# Side-chain chemistry at the interface between a minibinder and SecD

The site considered here on the preprotein translocase subunit SecD, from Pseudomonadota, is chemically mixed. Hydrophobic side chains on its helices lie among charged residues and stretches of loop. A binder must cover the nonpolar surface without stranding polar groups that would otherwise be satisfied by water.

Target sequence: MKANELLPDHADSREINGVVVRKGTVGAFLINAKVWLDSSSDSTQHQQAERDMVESLPALRALGFLDVFAARDPALQKLIDSV

Starting 94-residue minibinder: MTVDEYLEFAQKKVDEIVEKLKNSDDPKEQKKGEKIQGVFNAGFEKIKERMEVKGDSGDKKLEFFMEELLEIIEALDDEDLLELMLIAIGPYNN

All structures and binding outcomes described here are computed rather than measured. Each variant is made from, and compared with, the incumbent, the best design up to that point. Mutations always refer to the binder.

## 1. E67I, L69K and I89W

With E67I, L69K and I89W, predicted binding drops. The model cannot place this variant reliably, so only the old contacts are informative. Binder E67 forms salt bridges with target R14 and K23, which isoleucine cannot do. Binder I89 lies against target L30, F65 and F69, where tryptophan may be too bulky, and L69K puts a charge near target F69. Any of these could be responsible.

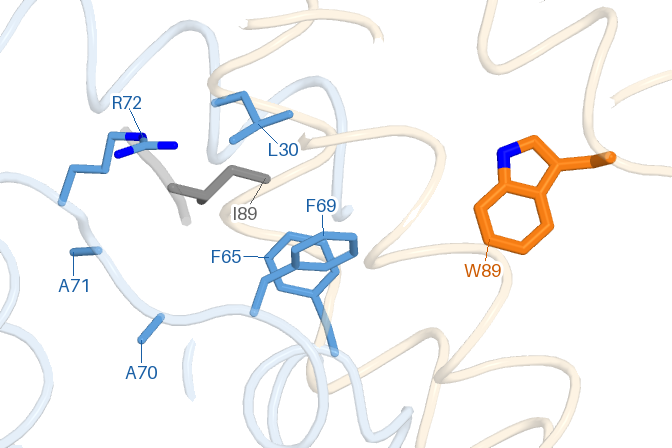
I89W, laid onto the earlier design's pose, near target L30, F65, F69 and R72, with the old side chain gray, the new one orange and target residues blue. Dashes in these pictures mark polar contacts in a single prediction; some don't hold up in repeat predictions, and the text doesn't count them.

## 2. K46E, K61R, F65Y and I87A

Swapped into the incumbent, K46E, K61R, F65Y and I87A impair modelled binding and leave the pose uncertain. Binder K46 originally touches target V68, and K61 touches target I16 and L63. Binder F65 sits among target L63, F65 and V68, a nonpolar setting that may suit a tyrosine hydroxyl poorly, although no mutation is isolated.

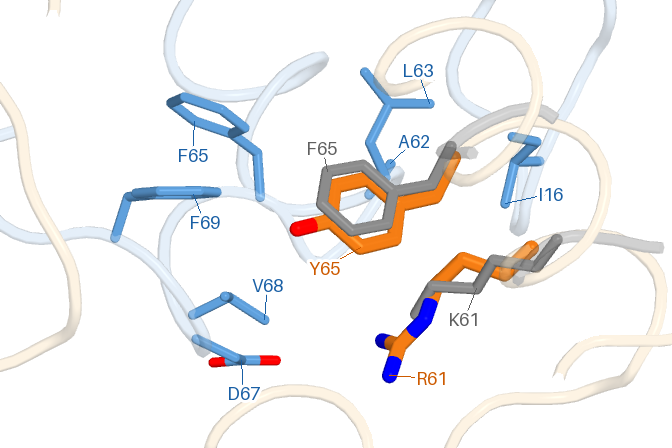
F65Y and K61R near target I16, L63, F65 and V68.

## 3. R50Y, K61M, E71Q and I72F

The combination of R50Y, K61M, E71Q and I72F is predicted to be roughly affinity-neutral. Binder Y50 settles against target G64 and D67, M61 adds contact with target A62, and F72 moves from target V26 and G27 to L30. Binder E67 and the new Q71 both lack the former salt bridges to target K23. Gains and losses may cancel, and the incumbent stays.

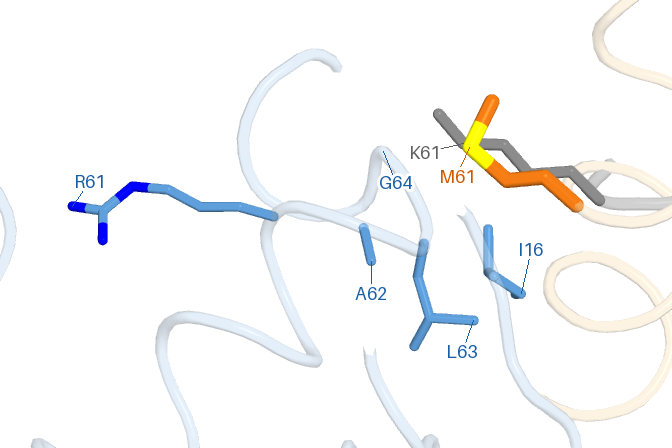
K61M beside target I16, A62 and L63.

## 4. F40Y and L69I

Grafting F40Y and L69I onto the incumbent loosens its predicted grip, and no dependable pose emerges. Binder F40 has no stable target contact and L69 only grazes target F69, so the contacts do not explain the loss.

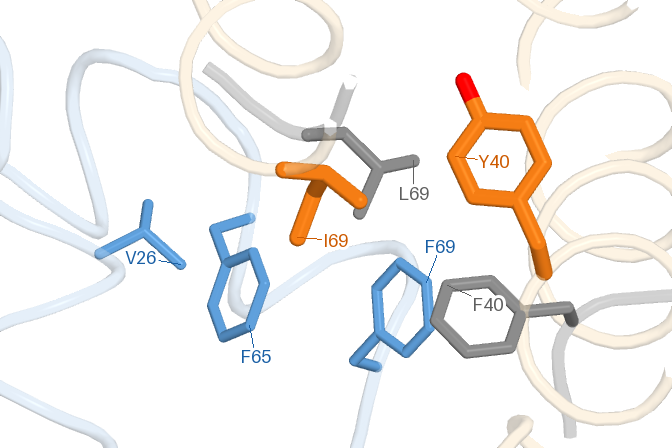
L69I and F40Y with target V26, F65 and F69.

## 5. K61M and I72K

Carrying K61M and I72K, the modelled complex appears less stable, and its geometry is unresolved. Since K61M also occurs in the neutral third variant, suspicion falls on I72K, which puts a charge where isoleucine covers target V26 and G27. This remains an inference.

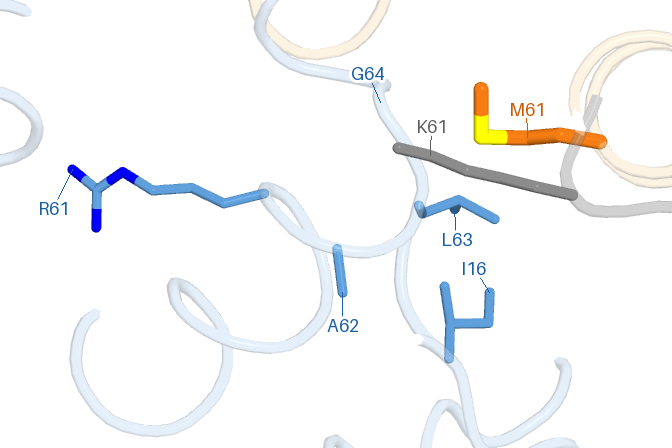
K61M, laid onto the earlier design's pose, near target I16, A62 and L63.

## 6. K61Q and G90V

In the K61Q and G90V variant, predicted recognition of the target improves. Binder Q61 stays against target I16 and gains a hydrogen bond to the backbone of target A62. Binder V90 keeps glycine's backbone hydrogen bond with target A70 while adding side-chain contact with target A70 and R72. Either could help, and both are carried forward.

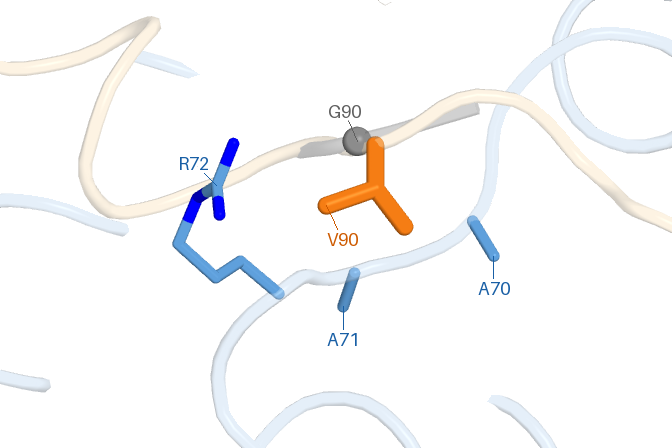
G90V beside target A70, A71 and R72.

## 7. I89L

With I89L alone, binding holds about steady in the model. Leucine retains the contacts with target F65 and F69 and the backbone hydrogen bond to target R72, and also reaches target L30. The two isomers seem interchangeable here, and the incumbent keeps isoleucine.

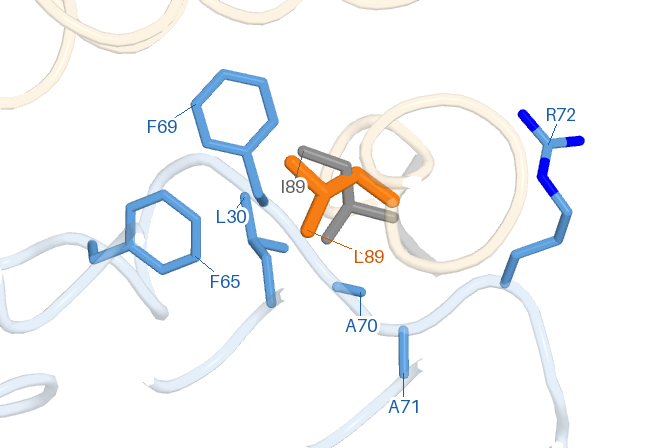
I89L among target L30, F65, F69 and R72.

## 8. F65Y, I72W, V90E and Y92D

Introduced together, F65Y, I72W, V90E and Y92D severely impair predicted binding, leaving no trustworthy pose. Binder Y92 lies along target D67, V68 and F69, so an aspartate there could be repelled by D67. V90E adds another acid where valine covers target A70. F65Y again accompanies a loss, but again alongside other suspects.

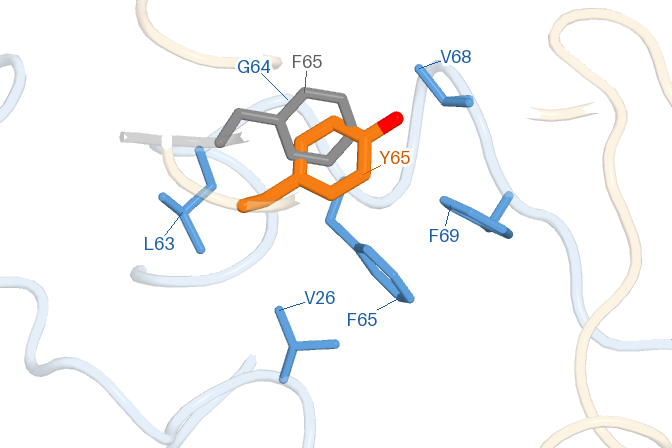
F65Y near target L63, F65, V68 and F69.

## 9. Q61R, D80E, V90F and P91E

The set Q61R, D80E, V90F and P91E is computed to be strongly affinity-reducing, and the binder's placement is unclear. It replaces both the glutamine that bonds to target A62 and the valine against target A70 and R72. Removing proline may also loosen the binder's loop, but these effects cannot be separated.

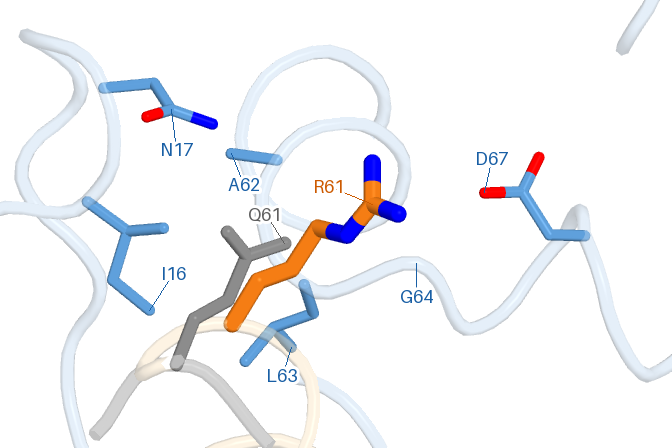
Q61R near target I16, A62, L63 and G64.

## 10. Y92N

Grafting Y92N onto the incumbent improves its predicted grip. Asparagine preserves the contacts with target D67, V68 and F69 and the backbone hydrogen bond with V68. It also touches target A70 and hydrogen-bonds to the backbone of target L66. A small neutral amide appears to suit this exposed backbone better than an aromatic ring, and N92 is retained.

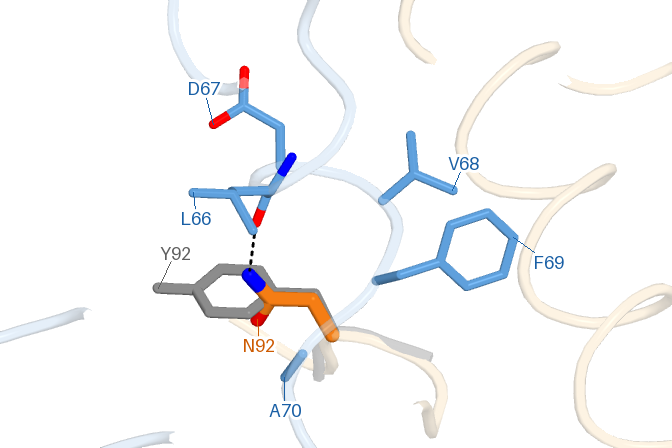
Y92N along target L66, D67, V68, F69 and A70.

## 11. F65L, I87L and A88V

Carrying F65L, I87L and A88V, the complex appears more stable in the model. Binder V88 reaches target L30 and A33 while keeping its backbone hydrogen bond with target R72. Binder L65 still meets target L63 and F65 but releases V68, and L87 remains peripheral. The added nonpolar contact at position 88 is a plausible, unisolated contributor. All three mutations are kept.

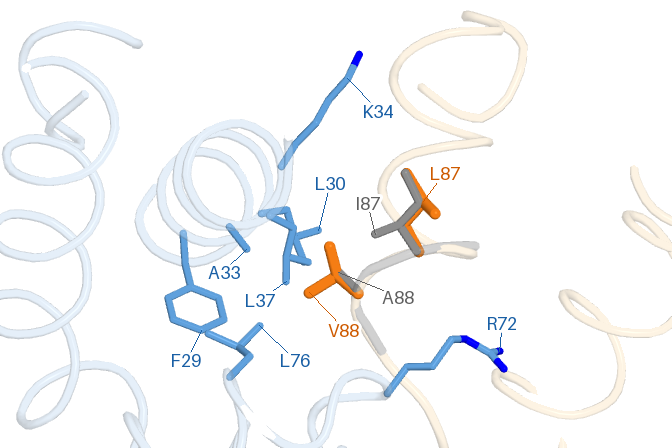
A88V and I87L near target L30, A33, L37 and R72.

## 12. F64A, E71D, L86K and I89L

In the variant with F64A, E71D, L86K and I89L, predicted recognition is greatly improved. Binder D71 touches target L7 and forms a salt bridge with target K23, to which binder E67 also regains its bridge. The smaller A64 keeps target R14 but gives up I16, and K86 preserves a backbone hydrogen bond to target R72.

Binder L89 leaves target F65 and F69 to lie against R72 and pair with the backbone of A70, suggesting a shifted loop. Because I89L was neutral alone in an earlier background, the gain probably involves its companions. This variant becomes the incumbent.

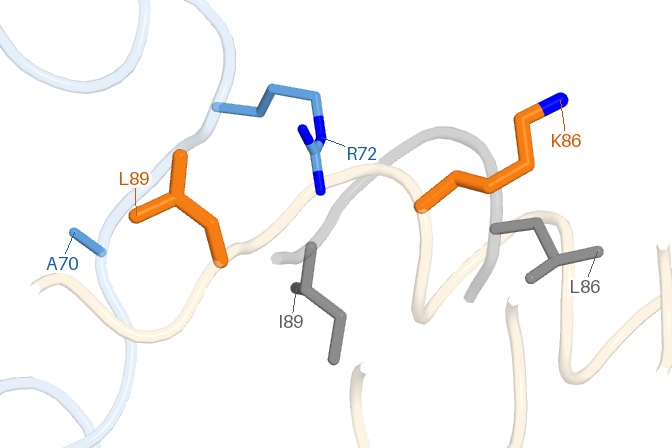
I89L and L86K beside target A70 and R72, with the old binder laid onto the new pose.

## 13. V39E, R50M, E83Y and V88A

With V39E, R50M, E83Y and V88A, predicted binding falls sharply. Binder M50 touches target V68 but cannot keep arginine's salt bridge with target D67. Binder A88 only skims target F69 and A70, which valine covers, and the backbone hydrogen bond to target R72 disappears. These losses plausibly outweigh the new contact between binder Y83 and target K34.

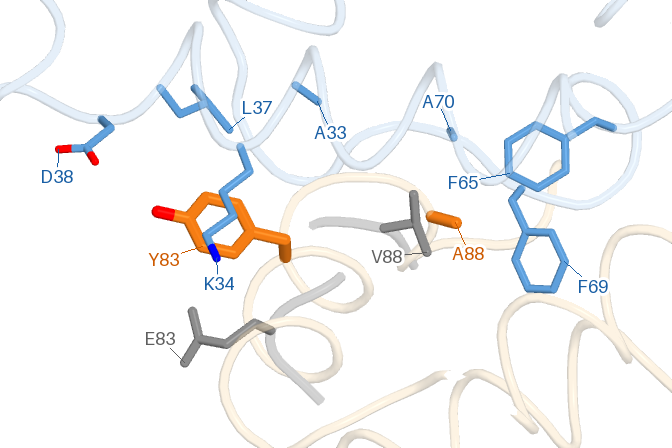
V88A and E83Y near target K34, F69 and A70.

## 14. E68I

Swapped into the incumbent, E68I greatly weakens modelled binding. Binder E68 hydrogen-bonds to the backbone of target G24, T25 and V26, at the start of a helix, where free amide groups favor a carboxylate. Isoleucine still touches target V26 and L63 but forms none of these bonds, and the bridge between binder E67 and target K23 also goes. This single mutation points to E68 as a polar anchor.

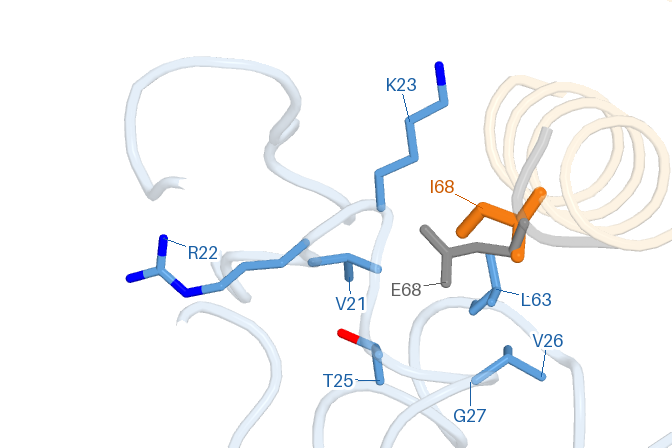
E68I near target K23, T25, V26 and L63.

## 15. V39I, Q61A, L65D and L87A

Together, V39I, Q61A, L65D and L87A are predicted to be strongly affinity-reducing, and no reliable complex is obtained. L65D places a charge where leucine meets target F65. Q61A removes the amide available to target A62, and L87A shortens a side chain resting on target A33 and K34. Each is a credible cause.

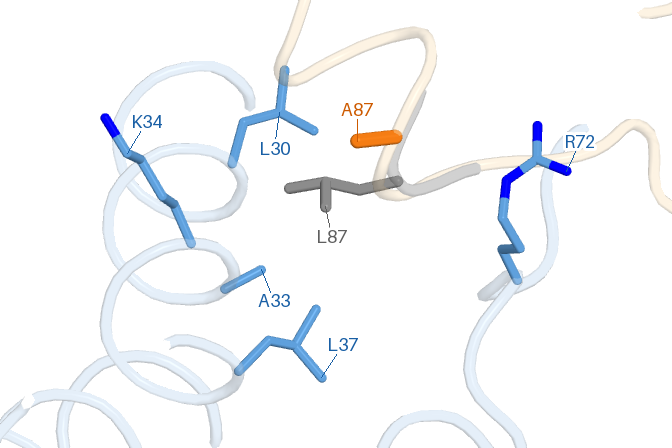
L87A near target A33, K34 and R72.

## 16. Y6L

Grafting Y6L onto the incumbent loosens its computed grip. Binder Y6 only brushes target R14, and leucine makes no lasting contact. Elsewhere, binder E67 loses its bridge to target K23, and binder L87 leaves target A33 and K34. The local contacts explain little, so the effect may be indirect.

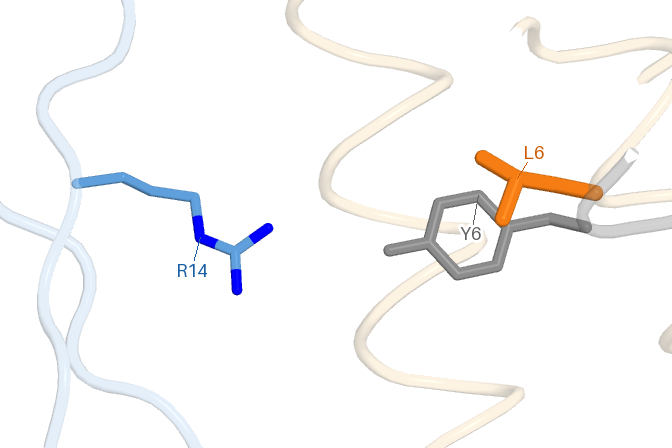
Y6L with target R14.

## The resulting design and what the site favors

The best design is variant 12, which ranks far above the start and has a confidently predicted interface. It carries K61Q, F64A, F65L, E71D, L86K, I87L, A88V, I89L, G90V and Y92N.

Final sequence: MTVDEYLEFAQKKVDEIVEKLKNSDDPKEQKKGEKIQGVFNAGFEKIKERMEVKGDSGDKQLEALMEELLDIIEALDDEDLLELMKLVLVPNNN

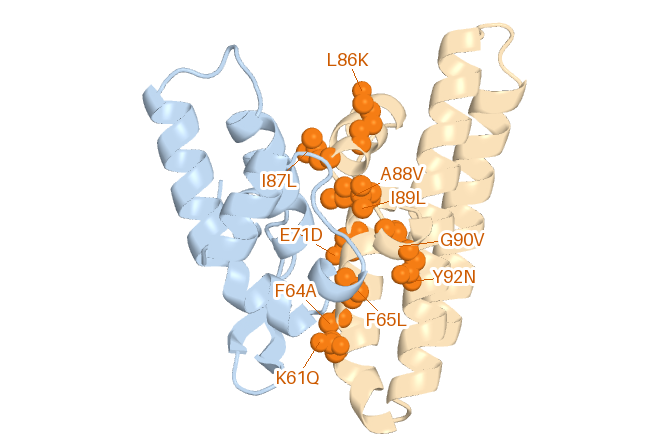
The final complex, with the target pale blue, the binder pale orange and side chains that differ from the start as orange spheres.

The predictions favor an acidic face on the binder's third helix: glutamate at 68 for the backbone of target G24 to V26, and E67 and D71 for target R14 and K23. Binder R50 complements target D67, and Q61 offers an amide to target A62.

Beside these polar groups, they favor aliphatic residues at binder positions 65, 69, 72, 84, 87 and 88, covering target V26, L30, I31, A33, F65 and F69. The backbone of binder residues 86 to 89 should remain free to bond with target A70 and R72. Asparagine is preferred to tyrosine at 92, although its contacts do not persist in the final pose.

The clearest changes to avoid are the loss of the carboxylate at 68 and the replacement of Y6 by leucine. Charges on the nonpolar face, tyrosine at 65, arginine at 61 and alanine at 87 also accompany weaker predicted binding, but only in combinations, so those cautions are less certain.